# Designing a minibinder against a DUF1488 domain-containing protein

The binder covers a surface with two parts: a helical face rich in aliphatic and aromatic side chains, and an exposed β-strand edge with charged residues alongside. It belongs to a DUF1488 domain-containing protein from Pseudomonadota, of which this sequence may be one domain.

Target sequence: MDTVETFYTVSLCDYPGLPEQERQRAEARYARVMERQLGGAEQVALALECVLGLEDTPPEEITEEAKALFARWTKASNAAIQAGMQGLGDGESSFFEVRFS

Starting binder, 94 residues: SSKKSKKEKELEFALQGYYLPNQPPGEVVVDDEGKVVIRIFGRVKSKEAAKKQLRIAIKDTKREIEILKDLPEAKDLVEEAKINLEIYEELLAQ

Here is the predicted structure of the unmutated complex.
Amino acid sequence: MDTVETFYTVSLCDYPGLPEQERQRAEARYARVMERQLGGAEQVALALECVLGLEDTPPEEITEEAKALFARWTKASNAAIQAGMQGLGDGESSFFEVRFS
Amino acid sequence: SSKKSKKEKELEFALQGYYLPNQPPGEVVVDDEGKVVIRIFGRVKSKEAAKKQLRIAIKDTKREIEILKDLPEAKDLVEEAKINLEIYEELLAQ
Repeated sequence: MDTVETFYTVSLCDYPGLPEQERQRAEARYARVMERQLGGAEQVALALECVLGLEDTPPEEITEEAKALFARWTKASNAAIQAGMQGLGDGESSFFEVRFS
Repeated sequence: SSKKSKKEKELEFALQGYYLPNQPPGEVVVDDEGKVVIRIFGRVKSKEAAKKQLRIAIKDTKREIEILKDLPEAKDLVEEAKINLEIYEELLAQ
């Protein structure tokens, strides 16, 4: 099987003692919801770029298109976190990291 | 005895360390390898970890409101964010 190009990665962090298989399933659930909500893996990476760029953008310079994408990212992220954490037991503090590949 | 409000139930869940009720886009940080990443917290274990996550959530929720307040299709998101901001600030005060 040829290597498939990836656009971003998800890592579930700060959950010591979580079996690797459960970690991978949680990361996959998170990614699946993000991709479903945003329209595919490349679209998740494009939205991530937008959100990162907004960190330094003065509010008056944010376009309506960027605001709309930010709103979609926010909704997707909320759903993805719920799905990713679903079924994990009483655990430690944890978080998902989303990075460019 | 008394029934818990939605706000009280959200506070109880957050204090138990299961998850924050609403997660904004996250904190932009530089990891140990020098890469830029977004951290999105899904669960809080301790009071000090909860306070760190709450400060991040407050900052990001305020930013979310600022960005989205004039976008009509985001009206429901903004209303929810304002409610969650109140919850986060109350939790932080504990």

The binder's second strand pairs with the target's edge, with backbone hydrogen bonds from I38, I40 and the loop residue G42 to target V98, F96 and S94. Its second helix lies against the region around target F70. Nothing here was measured in a lab: the structures are predictions, and each outcome is a model's assessment of the interface. Substitutions always refer to the binder. Each variant is made from and compared with the current lead, initially the starting design.

1. K45S/R63L/I67D is predicted to be very harmful. In the current lead, K45 forms a salt bridge with target E92, R63 hydrogen-bonds to the backbone of target L54 and T57, and I67 rests against target I62, K67 and F70. The variant cannot be placed reliably. Losing polar contacts and putting a carboxylate beside a hydrophobic patch could both contribute.

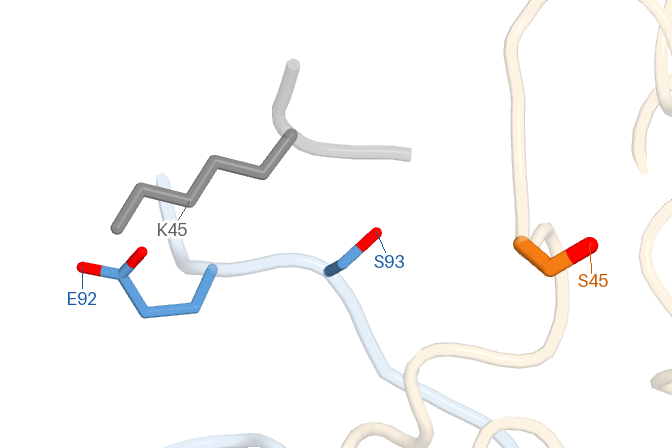
K45S laid onto the earlier pose near target E92 and S93, with the old side chain gray, the new one orange and target residues blue. The close-ups each come from a single predicted structure, whose polar contacts are dashed; the description keeps to bonds found in a majority of the models.

2. With Y18V/E73D, predicted binding is far weaker. Both are loop positions at the margin, where Y18 only grazes target D90 and E73 only grazes target A68. The variant has no dependable binding arrangement, which such faint contacts do not explain.

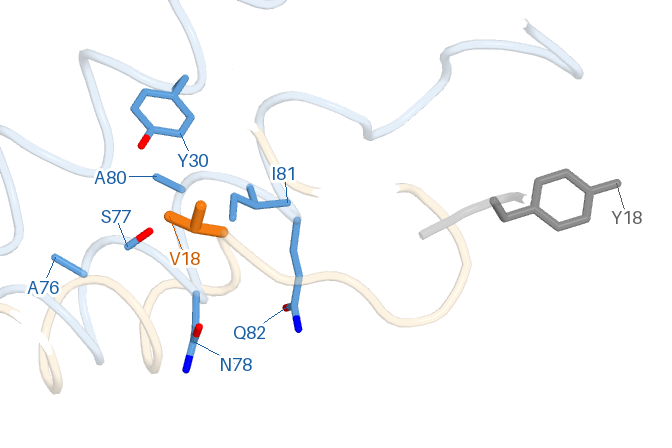
Y18V laid onto the earlier pose, with target residues including Y30, N78 and I81.

3. I38W/I67Y/L68Y is predicted to destabilize the complex severely. I38 normally fits among target L48, V51, L52 and W73, while I67 and L68 on the second helix share target F70. Three aromatic replacements may be too bulky for these sites, but the variant's placement is too uncertain to show a particular clash.

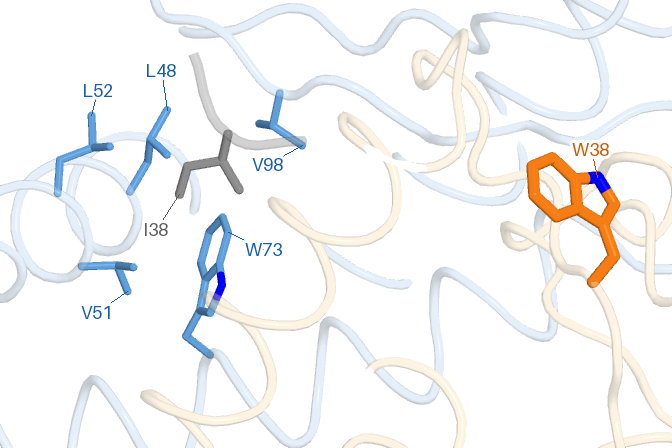
I38W laid onto the earlier pose among target L48, V51, L52, W73 and V98.

4. The modelled interface deteriorates sharply with G42Y/A49T/I67L. In the lead, G42 bonds to the backbone of target S94, A49 brushes target S93, and I67 meets the helical face. No reliable pose emerges for the variant. Glycine may allow a backbone shape that tyrosine cannot easily adopt, although its effect is not isolated.

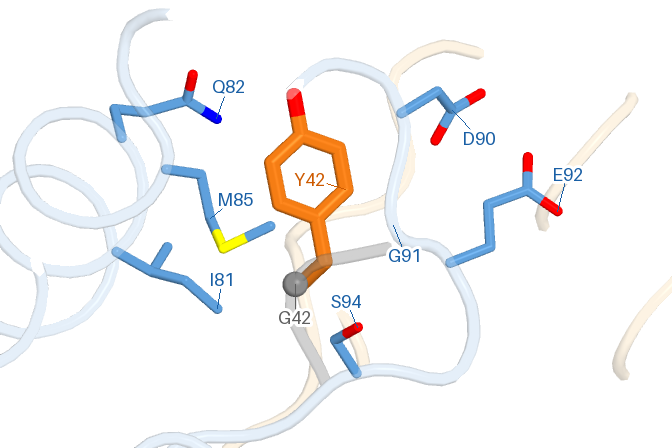
G42Y with target residues including I81, M85, D90 and S94.

5. K45R alone is predicted to diminish binding greatly. The loop lysine lies against target E92 and pairs with its charge, whereas the arginine variant has no trustworthy pose. Since the positive charge is retained, the size or shape of the guanidinium group may be the difficulty.

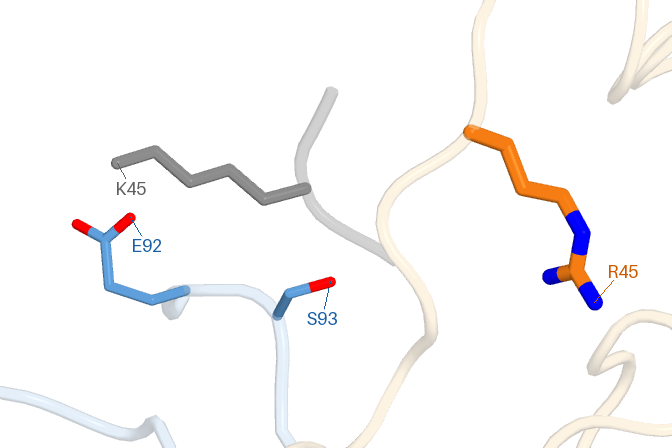
K45R laid onto the earlier pose beside target E92 and S93.

6. R43H/E66M is predicted to be harmless, with no real gain. Histidine keeps the loop's contact with target M85 and adds a hydrogen bond to the backbone of target G89. Methionine touches target P59 as glutamate did. Elsewhere, binder P25 gains contact with target T74, while binder N22 loses its bond to target N78. The starting design remains the lead.

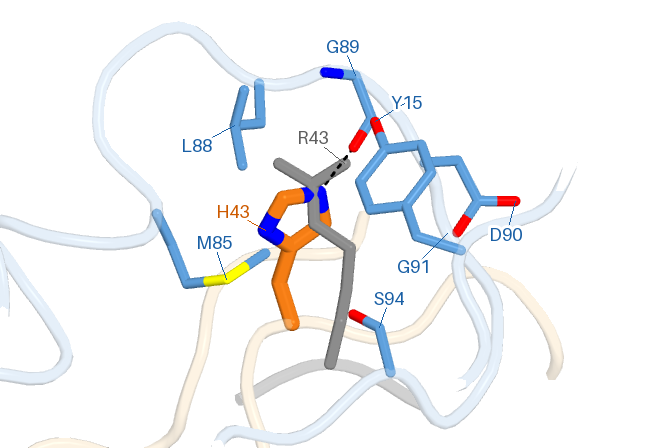
R43H with target residues including M85, G89 and D90.

7. V36K/I40V is predicted to boost binding. On the second strand, K36 preserves valine's contact with target L52 and adds a salt bridge to target D56. Lysine plausibly suits this border because it has both a hydrocarbon stem and a charged tip. V40 retains the contact with target I81 and the backbone bond to target F96. Binder R43 also pairs with target D90, while N22 releases target N78. The substitutions' contributions cannot be separated, and both enter the current lead.

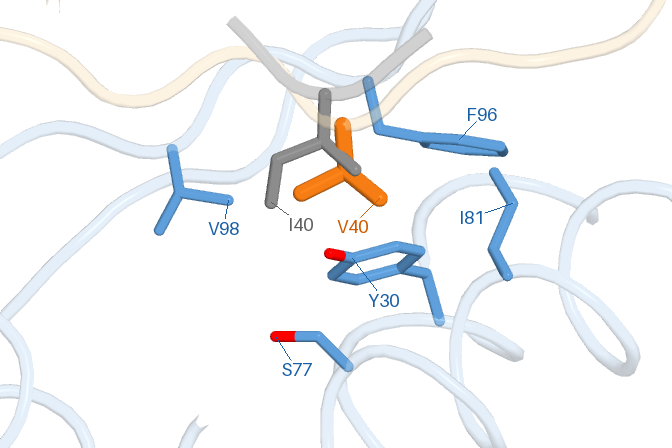
I40V with target Y30, S77, I81, F96 and V98.

8. Predicted binding is much weaker for Y19M/I67Y/L71E. The lead sets Y19 against target I81 and Q82, I67 against target I62 and F70, and L71 against target K67 and A68. The variant's position is unresolved. Extra bulk at binder position 67 or charge at 71 may disrupt nonpolar packing, and losing the Y19 ring could also matter.

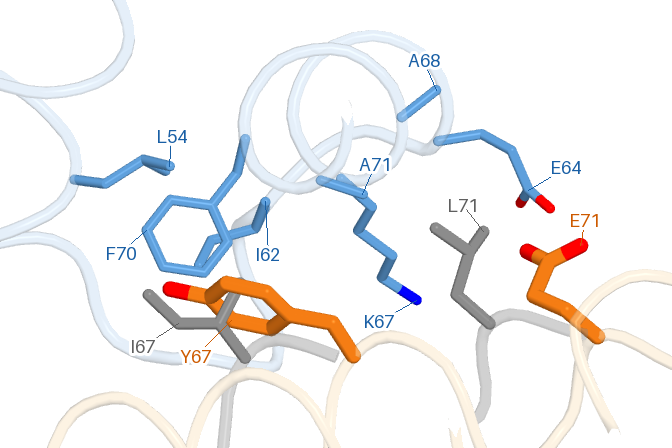
I67Y and L71E with target residues including I62, K67, A68 and F70.

9. E73Q/L77A is predicted to be harmful. Binder residue 73 stays only marginally in touch with target A68. On the third helix, however, L77 covers target A71 and K75, while alanine makes no lasting contact. Lost packing is the likelier cause.

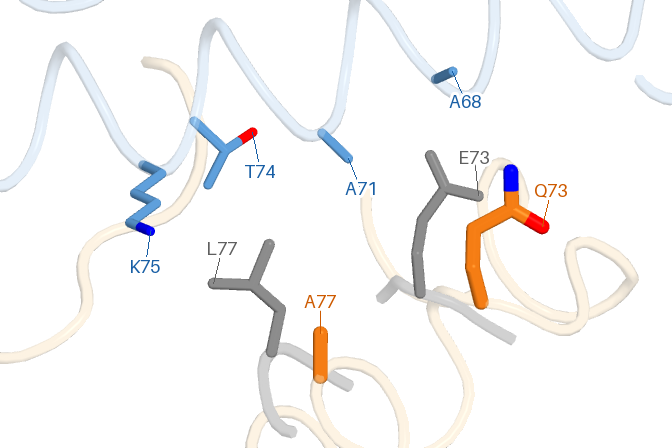
L77A and E73Q with target A68, A71, T74 and K75.

10. With G26Q, the modelled interface improves. Glycine at this first-strand position has no consistent partner, whereas glutamine hydrogen-bonds to target W73 and S77, apparently reaching polar groups that glycine cannot. Nearby, binder P24 settles against target N78 and I81, while Y19 leaves target I81 and Q82 and Q23 loses its backbone bond to target N78. G26Q is carried forward.

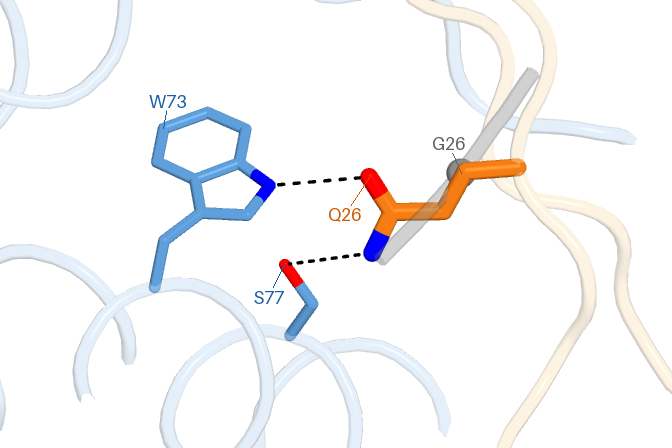
G26Q with target W73 and S77.

11. I38M leaves predicted binding about the same. Methionine gives up target L48 but keeps target V51, L52 and W73 and the backbone bond to target V98. Added contacts elsewhere, including binder V40 with target Y30, may offset the loss. The pocket seems to accept either hydrophobic side chain, and the lead is unchanged.

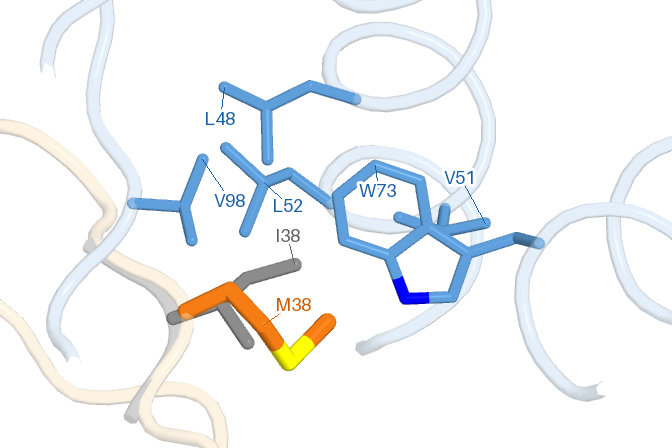
I38M among target L48, V51, L52, W73 and V98.

12. I67L/L77W is predicted to destabilize the complex. L67 keeps target F70 but exchanges target I62 for L54. W77 reaches target A71, T74 and K75, just as leucine does in the lead. Binder E66 and L68 lose target P59 and A71, respectively, suggesting that the second helix sits less well, though either substitution could be responsible.

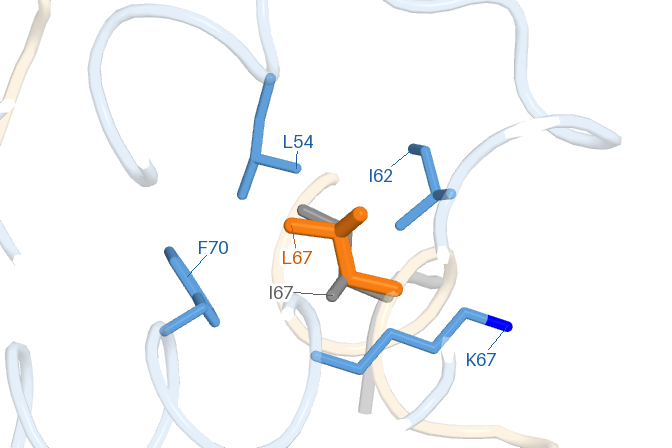
I67L with target L54, I62, K67 and F70.

13. Predicted binding is stronger with L11Q/Q23R/I38M. Position 11 on the first helix has no persistent contact before or after, and loop position 23 still only skims target N78. M38 packs as in variant 11. Binder K36 gains a bond to the backbone of target L52 and L68 gains target K67, while Q26 loses target S77 and D31 loses its salt bridge to target R99. Because I38M alone is neutral, the gain probably involves L11Q or Q23R, though the contacts do not show how. All three join the current lead.

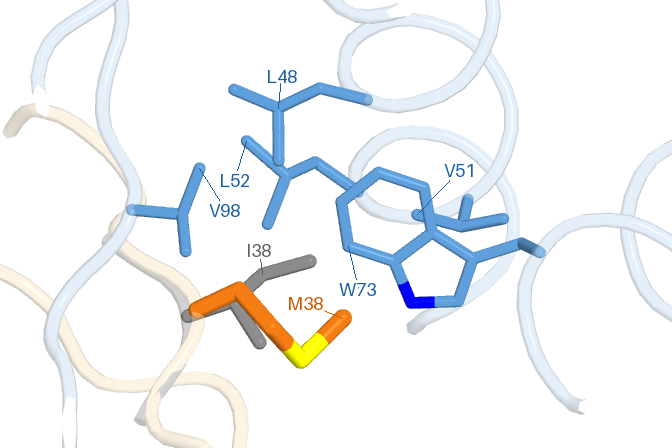
I38M with target L48, V51, L52, W73 and V98.

14. D31Q/R39F/V40M is predicted to be highly harmful. R39 lies along target F95 and E97 and forms a salt bridge with the latter, whereas phenylalanine scarcely reaches target S94 and F95. M40 trades target Y30 for M85, and its backbone bond moves from target F96 to S94. Q31 loses a faint contact with target R99. The whole binder shifts, suggesting that the combination disturbs the strand alignment.

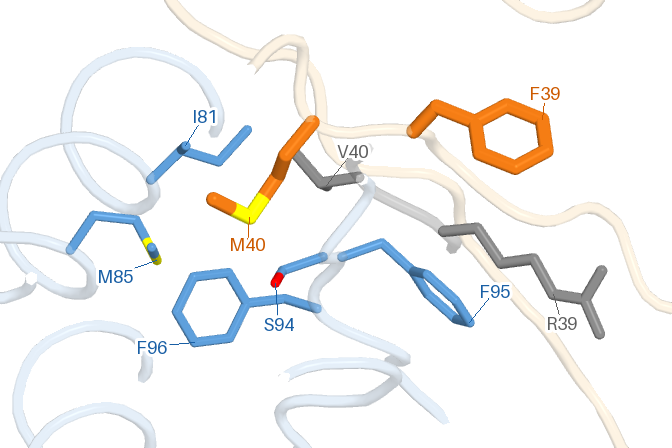
V40M and R39F, with the old binder laid onto the new pose, near target I81, M85, S94, F95 and F96.

15. R23G/E80D is predicted to diminish binding. Binder position 23 remains at the fringe of target N78, and position 80 on the third helix has no stable contact in either form. Binder D31 even regains its salt bridge to target R99. The contacts leave the decline unexplained, although glycine might loosen the loop or aspartate weaken the helix.

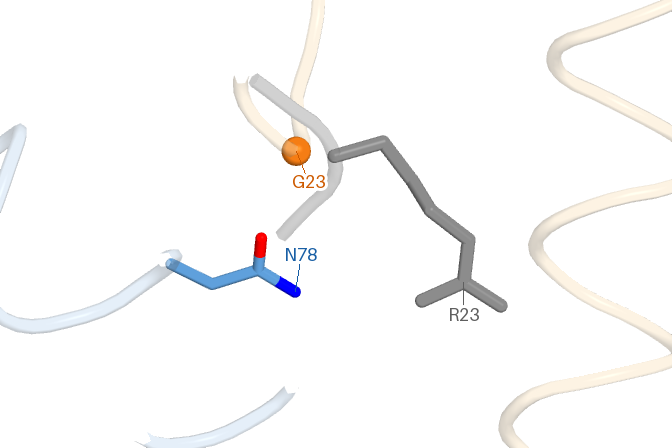
R23G beside target N78.

16. The modelled interface deteriorates with E12D/P24A/D60Q. P24 nestles against target N78 and I81, while alanine keeps the latter contact and makes a backbone hydrogen bond to the former. Binder helix positions 12 and 60 have no regular target partner before or after. With little contact lost, the cost may lie in loop rigidity or the binder's own fold.

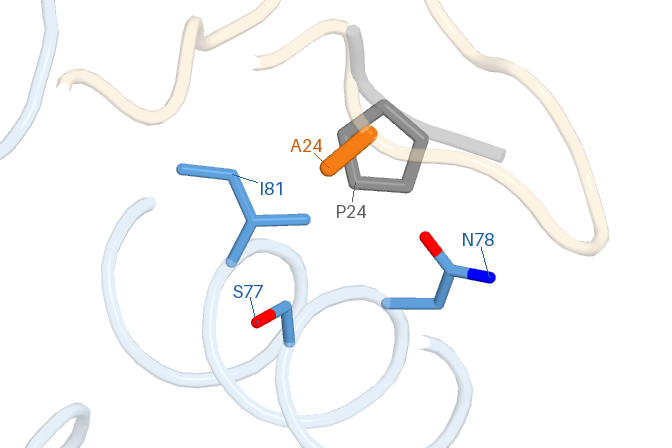
P24A with target S77, N78 and I81.

17. A50K is predicted to destabilize the complex greatly. Alanine on the second helix makes no sustained contact, whereas lysine hydrogen-bonds to the backbone of target M85 and L88. Further along that helix, I67 loses target K67. Accommodating the long, charged side chain may cost more than its bonds return, but the contacts hardly account for so large a drop.

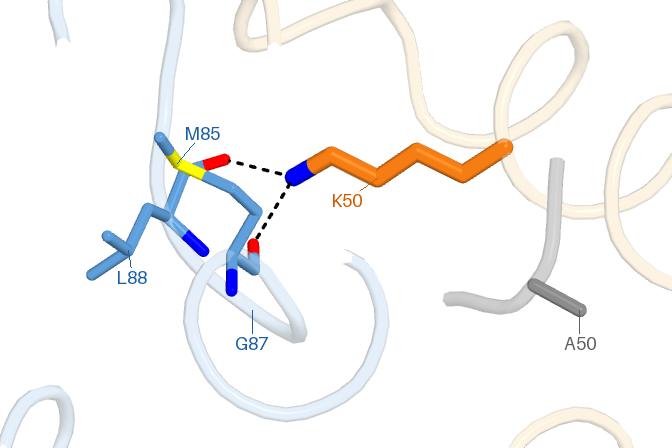
A50K, with the old binder laid onto the new pose, near target M85, G87 and L88.

18. For I67Q, predicted binding is far weaker. Glutamine replaces packing against target I62, K67 and F70 with a hydrogen bond to the backbone of target L54. Binder R63 loses its bonds to target L54 and T57, and E66 leaves target P59. This single substitution suggests that isoleucine's hydrophobic fit also holds its helical neighbors in place.

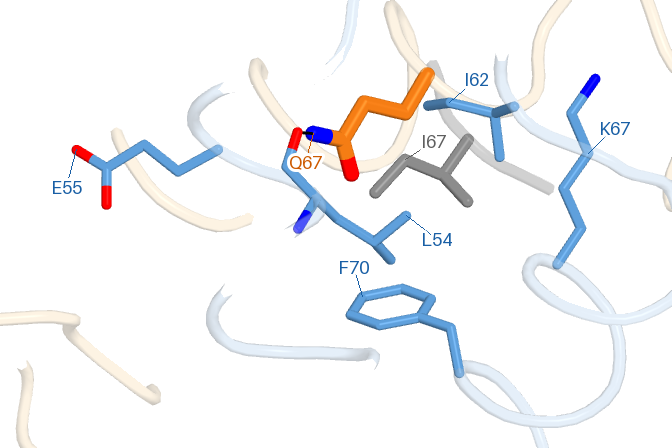
I67Q with target L54, E55, I62, K67 and F70.

19. D31E/M38K is predicted to diminish binding severely. K38 keeps target V51 and the backbone bond to target V98 but loses target L52 and W73, while E31 drops a marginal contact with target R99. Binder P24 and Q26 lose their partners, and E27 instead bonds to target W73 and S77. Charge in a hydrophobic pocket is the likelier problem, though it is not tested alone.

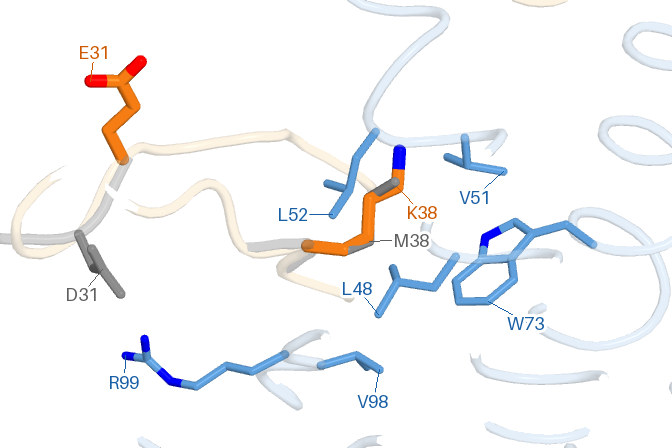
M38K and D31E with target L48, V51, L52, W73, V98 and R99.

The best design is variant 13, which carries L11Q/Q23R/G26Q/V36K/I38M/I40V. Its interface is modelled with confidence, and its predicted binding is far stronger than that of the starting design.

Final sequence: SSKKSKKEKEQEFALQGYYLPNRPPQEVVVDDEGKKVMRVFGRVKSKEAAKKQLRIAIKDTKREIEILKDLPEAKDLVEEAKINLEIYEELLAQ

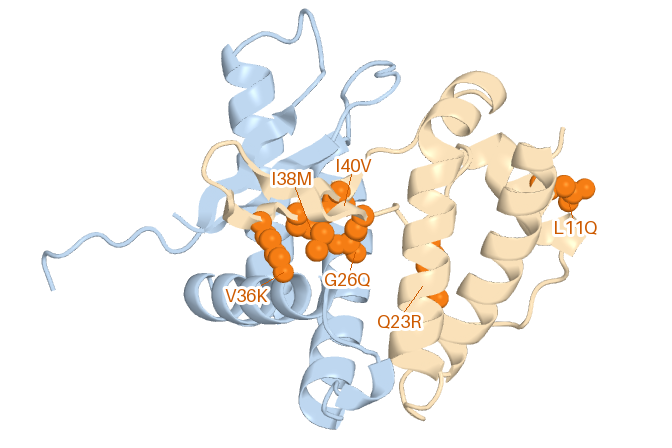
The whole final complex, with the target pale blue, the binder pale orange and side chains that differ from the start as orange spheres.

The predictions favor a binder that keeps its strand alignment, with positions 38, 40 and 42 bonded to the backbone of target V98, F96 and S94. Position 38 suits isoleucine or methionine against target V51, L52 and W73. The best design has valine at 40 beside target Y30 and I81, arginine at 39 opposite target E97, and glycine at 42. On the helical face, the predictions favor isoleucine at binder position 67 against target I62 and F70, with leucines retained at 68, 71 and 77.

Around these patches, they favor polar side chains that reach a partner: glutamine at 26 for target W73, arginine at 63 for the target backbone and, in company with V40, lysine at 36 for target D56. Lysine is preferred over arginine at 45, where it ends up against target D90. The predictions argue most directly against glutamine at 67 and lysine at 50. Less certainly, because the evidence comes from combined substitutions, they disfavor charge or aromatic bulk at 38 and 67, a large residue at 42, and trimming 77 to alanine.